Scientist: Our target is an ImmA/IrrE family metallo-endopeptidase from Micrococcaceae, and the site is a mostly helical surface with an adjoining loop. The binder is a nanobody, numbered sequentially along its chain.

Target sequence: MTGPPSGLQRNTPKTYRRTRPDMYNPFTHAEALGLRVVLKDPGHGDDGWYDHQNRTIWLRPGMTYRAQRSTLAHEIVHHQYGDEPTHDPVWHAKREARCNRIAAHRLLKDVDPNDTAGITDMAEWCRIYDVLPWVITTHLERQASVA

Starting nanobody: QVQLVESGGGPVEAGGSLRLSCAASGRTSGISQMAWFRQAPGKEREFLSVLLWKYNLTSIADSVKGRFTMSRDPAKITVYLQMNGLKPEDTAVYYCAAGSRRSPNLGEDPSDYDDWGQGTQVTVSS

The predicted pose of the binder on its target:
């Protein structure tokens, strides 16, 4: 079965955080693009996978909302660039970096940097912005390059 | 080239504390992240913590969260690892690492780091 069981798509209201209206929502974005998003294990320890052939994004079951949000944002970029499987590890690494950069920008472009002022704990930044650590590190790399 | 010198290791009884230091010298202007790893005999090098220098932002591995804390002295290019509640299982050589990489991952892989210290032995007796 490639799609999630219908019961698994329902989050309990108290454990599922809705993306704030003023922040990028990759679930709404995927819907607007006509993409299917299913809870299915990509294998190999991966959190997500874009199935180009079926226009479907797989998210590993059991992830937190911030992991789903971060992972889905990454996989949407694969869709938008028409990425297909490749055996070239250099090309693969370049595409992953591009997808991370674009996803991190979308996820964080509208956040208030004052919300994390003076905070030195990565876990707290992730809680506040509701993203995985790779989103934060990608964002910080981009800002350092501009400077 | 960056030179990294760890200090502060040694024998300690179970339940005790140690503070490790790692001082960087040489061409340090390119350092963007510094990390602590450890390696017990016969095991792979284990990630413990990373500090993103420019932002003073740290992340601690789950296995030691609540017991280990990483910090820095910005006046010197120096990082610290405060280790509390030490257990015999913490016995290992502790390594400091520095890198200029801009990896989207949290820098948990040893290959993310360009320069390494020689290590300092921590031995926790019961």

How do they meet?

Colleague: All structures and binding effects here are computed predictions, with no laboratory measurement behind them. The nanobody's CDR2 loop lies against target T120, M122, W125 and L140, while CDR3 reaches target M122, P133 and T137. Each mutant is compared with the parent, the best design so far.

Scientist: What do the nanobody edits L57R and N105L do?

Colleague: Predicted binding is much weaker. L57 rests against target T120, M122 and W125, whereas N105 has no consistent partner. The mutant cannot be placed reliably. A charged arginine plausibly suits that largely nonpolar patch poorly, but the edits aren't separated.

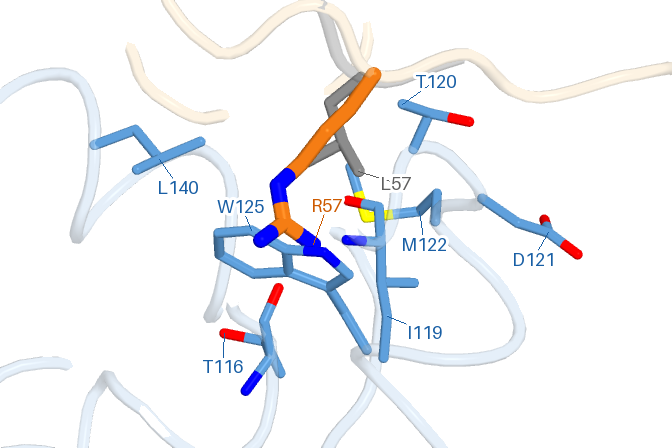
L57R overlaid on the parent's pose near target T120, M122 and W125, with the old side chain gray, the new one orange and target residues blue. In every panel, a dashed line is a polar contact in that particular model; the discussion ignores those that don't recur across predictions.

Scientist: And Y55D with P104H?

Colleague: That mutant ranks far lower, with no dependable pose. In the parent, Y55 lies against target L140 and hydrogen-bonds to its backbone, and the backbone of P104 bonds to target T137. Aspartate trades a broad ring for a small charge, while histidine removes proline's backbone restraint. Either could be costly.

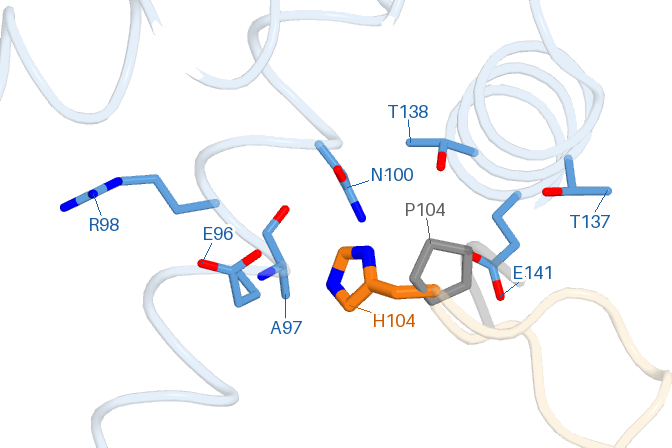
P104H overlaid on the parent's pose near target N100, T137 and E141.

Scientist: What if P104H comes with N56L?

Colleague: It is strongly disfavored by the calculation, and its placement is again uncertain. N56 only grazes target T120, so suspicion falls on the shared histidine, though neither mutant isolates it.

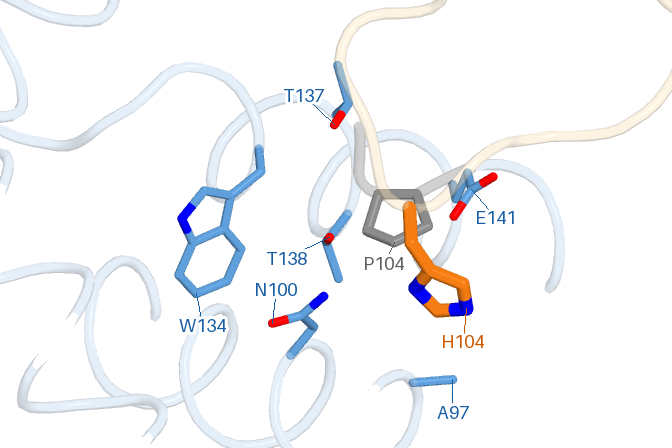
P104H superimposed on the parent's pose beside target W134, T137 and T138.

Scientist: How about L57Y and N105Q?

Colleague: The pair scores far below the parent and has no convincing pose. Glutamine is a mild change at a position without steady contact. I suspect tyrosine is too bulky for leucine's place beside target M122 and W125.

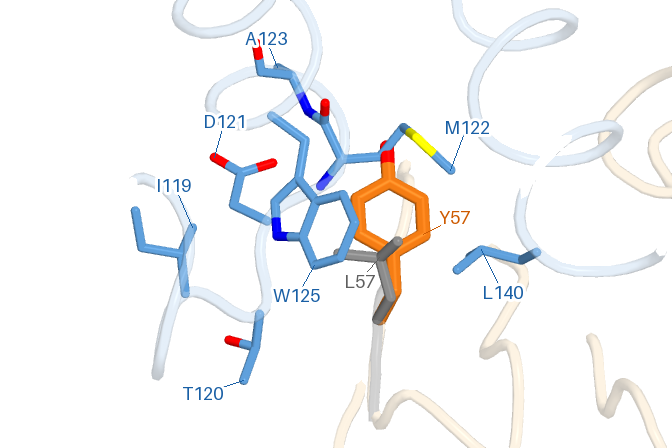
L57Y overlaid on the parent's pose near target T120, M122 and W125.

Scientist: What happens with P104A and L106N?

Colleague: Predicted binding is weaker, and the new contacts are uncertain. L106 normally nestles against target M122 and P133, nonpolar neighbors with little to offer asparagine's amide. Alanine could retain the backbone bond to target T137, but may leave the loop more flexible.

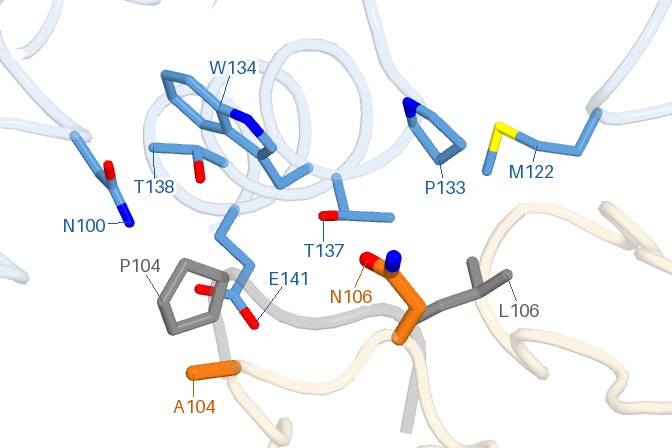
P104A and L106N near target M122, P133 and T137.

Scientist: And R102H alone?

Colleague: It ranks about level, so the parent stays. R102 has no stable contact here, while histidine touches target E141 and hydrogen-bonds to it. An added bond need not bring a net gain, perhaps because both partners must give up bonds to water.

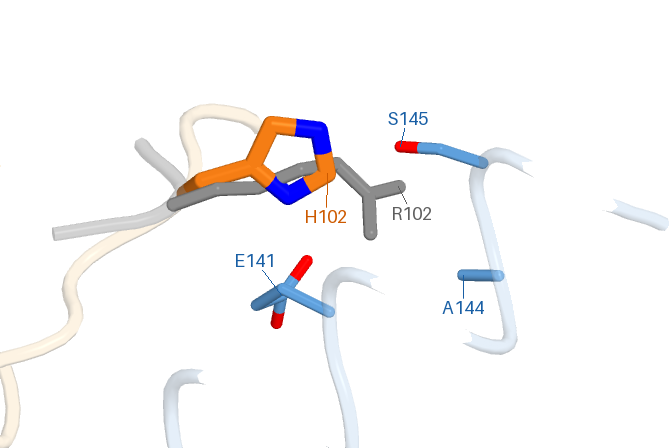
R102H beside target E141, A144 and S145.

Scientist: What does T58S do?

Colleague: Predicted binding is stronger, and this mutant becomes the parent. Both residues pair their backbone with those of target T120 and M122, and both make a further hydrogen bond to the T120 backbone. Serine keeps the hydroxyl and drops a methyl group. The unchanged contacts don't explain the gain.

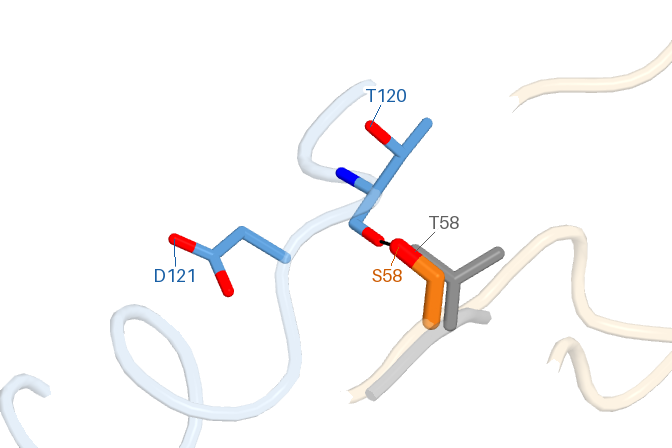
T58S beside target T120 and D121.

Scientist: How does L57V fare on that background?

Colleague: It is expected to be a much weaker binder. Leucine in this parent touches target T120, D121, M122 and W125, but with valine no reliable pose emerges. This single edit shows that being hydrophobic isn't enough: valine, a carbon shorter, probably fails to fill the space.

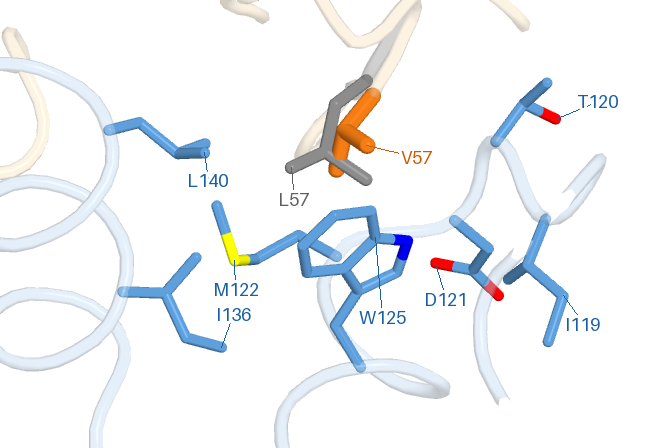
L57V near target T120, D121, M122 and W125.

Scientist: What about Y55S plus S58G?

Colleague: They rank far lower, leaving the pose unresolved. Serine at 55 removes the ring that covers target L140. Glycine at 58 could still make backbone bonds to target T120 and M122, but its flexibility may make that pairing harder to hold.

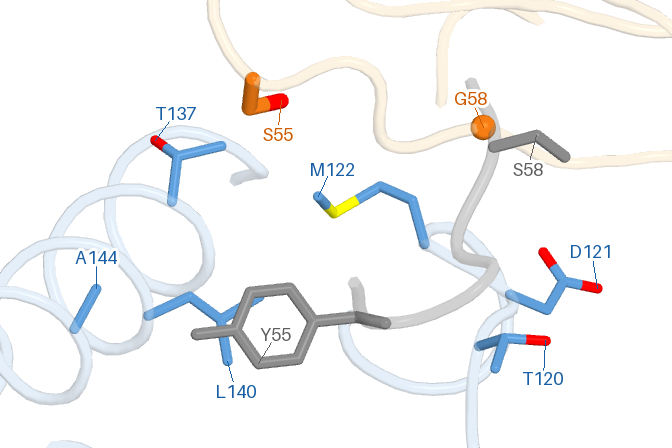
Y55S and S58G near target T120, M122 and L140.

Scientist: And Y55F with R102K?

Colleague: That mutant is strongly favored by the calculation, and both edits carry forward. Phenylalanine gives up tyrosine's hydrogen bond to the target L140 backbone, yet lies against both L140 and E141. R102 touches target E141 in the parent, whereas lysine has no steady partner. Binder S59 also loses contact with target M122. The ring at 55 seems to matter more than the hydroxyl, though the credit belongs to the pair.

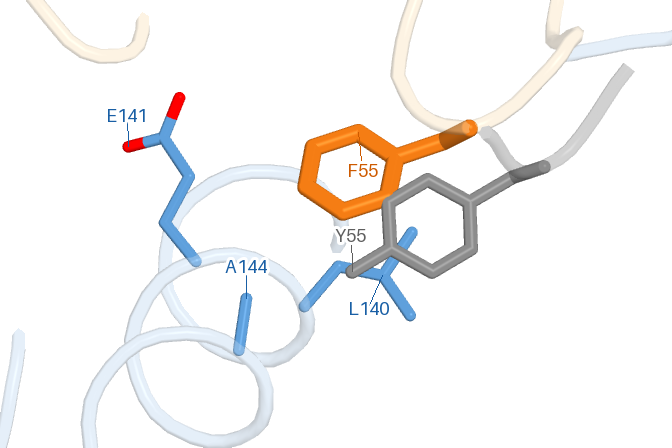
Y55F beside target L140, E141 and A144.

Scientist: What comes of L52M?

Colleague: It scores far below the new parent. Leucine lightly brushes target M122 and T137, methionine brushes T137 and E141, and binder S59 regains target M122. Such small shifts don't account for so large a drop. Leucine's branched shape may help support the loop.

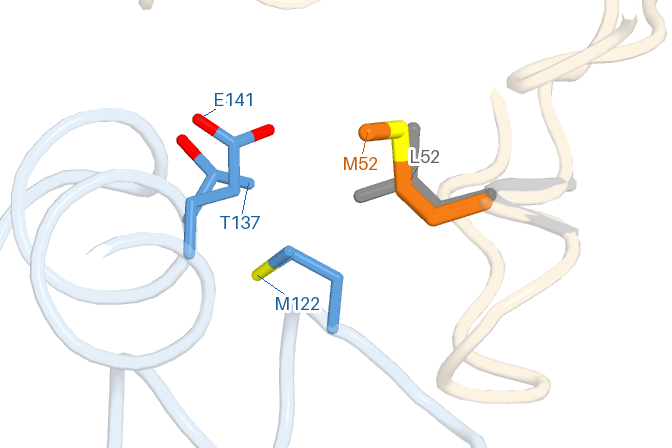
L52M near target M122, T137 and E141.

Scientist: How do R101D and N105I compare?

Colleague: Predicted binding is much weaker. The parent's R101 forms a salt bridge with target E141, which aspartate loses and might repel. N105 only skims target W134, while isoleucine settles against L140 and E141. Meanwhile, binder F55 exchanges target E141 for Q143, P104 loses its bond to target T137, and L106 leaves target P133. That suggests CDR3 rearranges, gaining contacts at the expense of established ones.

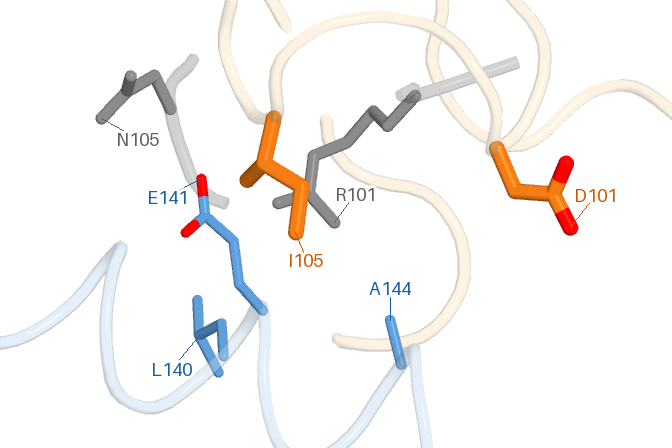
R101D and N105I near target L140, E141 and A144, with the parent overlaid on the mutant's pose.

Scientist: What about K54G and S58F?

Colleague: The mutant ranks far lower. Glycine loses lysine's faint contact with target A144. F58 keeps the backbone pairing with target T120 and M122 and leans on T120, but lacks serine's additional hydrogen bond. Binder S59 and P104 gain contacts with target M122 and T138 respectively, while F55 loses target E141. The missing hydroxyl, the added bulk or a looser CDR2 could each contribute.

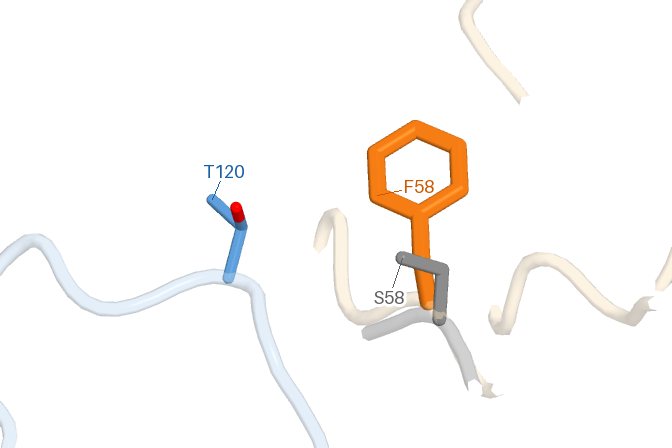
S58F beside target T120.

Scientist: And K54P together with S58G?

Colleague: They are heavily disfavored by the calculation, with no trustworthy pose. Proline restricts the backbone near target A144, and glycine loosens it where it pairs with target T120 and M122. Either might distort CDR2. Both mutants containing G58 fare badly, but each has another edit.

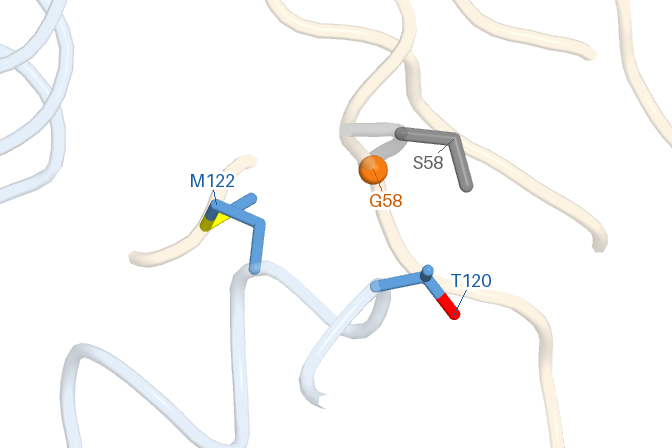
S58G beside target T120 and M122.

Scientist: What do L57I and G107M give?

Colleague: This mutant is expected to be a stronger binder and becomes the parent. Isoleucine keeps leucine's contacts with target T120, M122 and W125, consistent with that patch preferring an aliphatic side chain of this size. Neither glycine nor methionine at 107 makes steady contact, and binder K54 gains a salt bridge with target E141. Better fit or an indirect change in loop shape could be responsible, so neither edit gets sole credit.

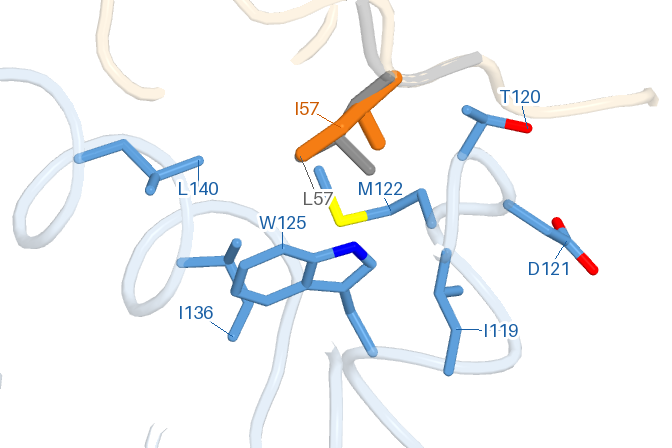
L57I near target T120, M122 and W125.

Scientist: Which design is best overall?

Colleague: That one, carrying Y55F, L57I, T58S, R102K and G107M. It ranks far higher than the start, and its interface is confidently predicted.

Final nanobody: QVQLVESGGGPVEAGGSLRLSCAASGRTSGISQMAWFRQAPGKEREFLSVLLWKFNISSIADSVKGRFTMSRDPAKITVYLQMNGLKPEDTAVYYCAAGSRKSPNLMEDPSDYDDWGQGTQVTVSS

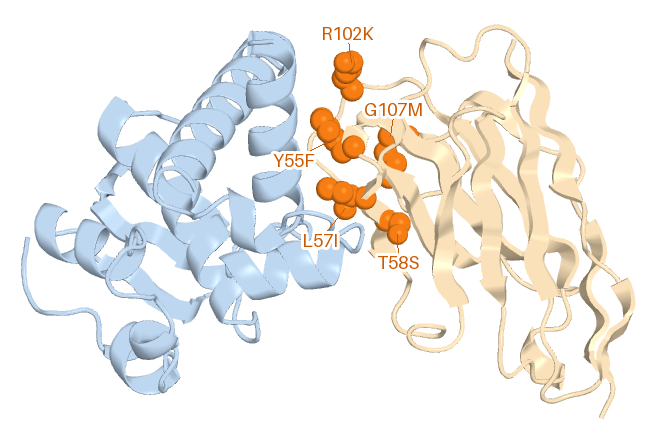
The final complex, with the target pale blue, the binder pale orange and side chains that differ from the start as orange spheres.

Scientist: So what does this target want from a binder?

Colleague: The predictions favor closely fitted nonpolar side chains around a backbone pairing. In CDR2, that means isoleucine or leucine at 57 against target M122 and W125, and a phenyl ring at 55 over target L140, E141 and A144. At 58, which pairs with target T120 and M122, serine is preferred to threonine. Leucine is preferred to methionine at 52, beside target T137.

In CDR3, the favored designs keep P104, which ends up against target W134 and bonded to T137, and L106 on target M122 and P133. A positive charge near target E141 also appears suitable, supplied by K54 in the final design.

The predictions argue against shortening the side chain at 57. Less certainly, since those edits come in pairs, they disfavor a charge or aromatic ring there, losing the ring at 55, glycine or bulk at 58, glycine or proline at 54, an acid at 101, and replacing P104, N105 or L106.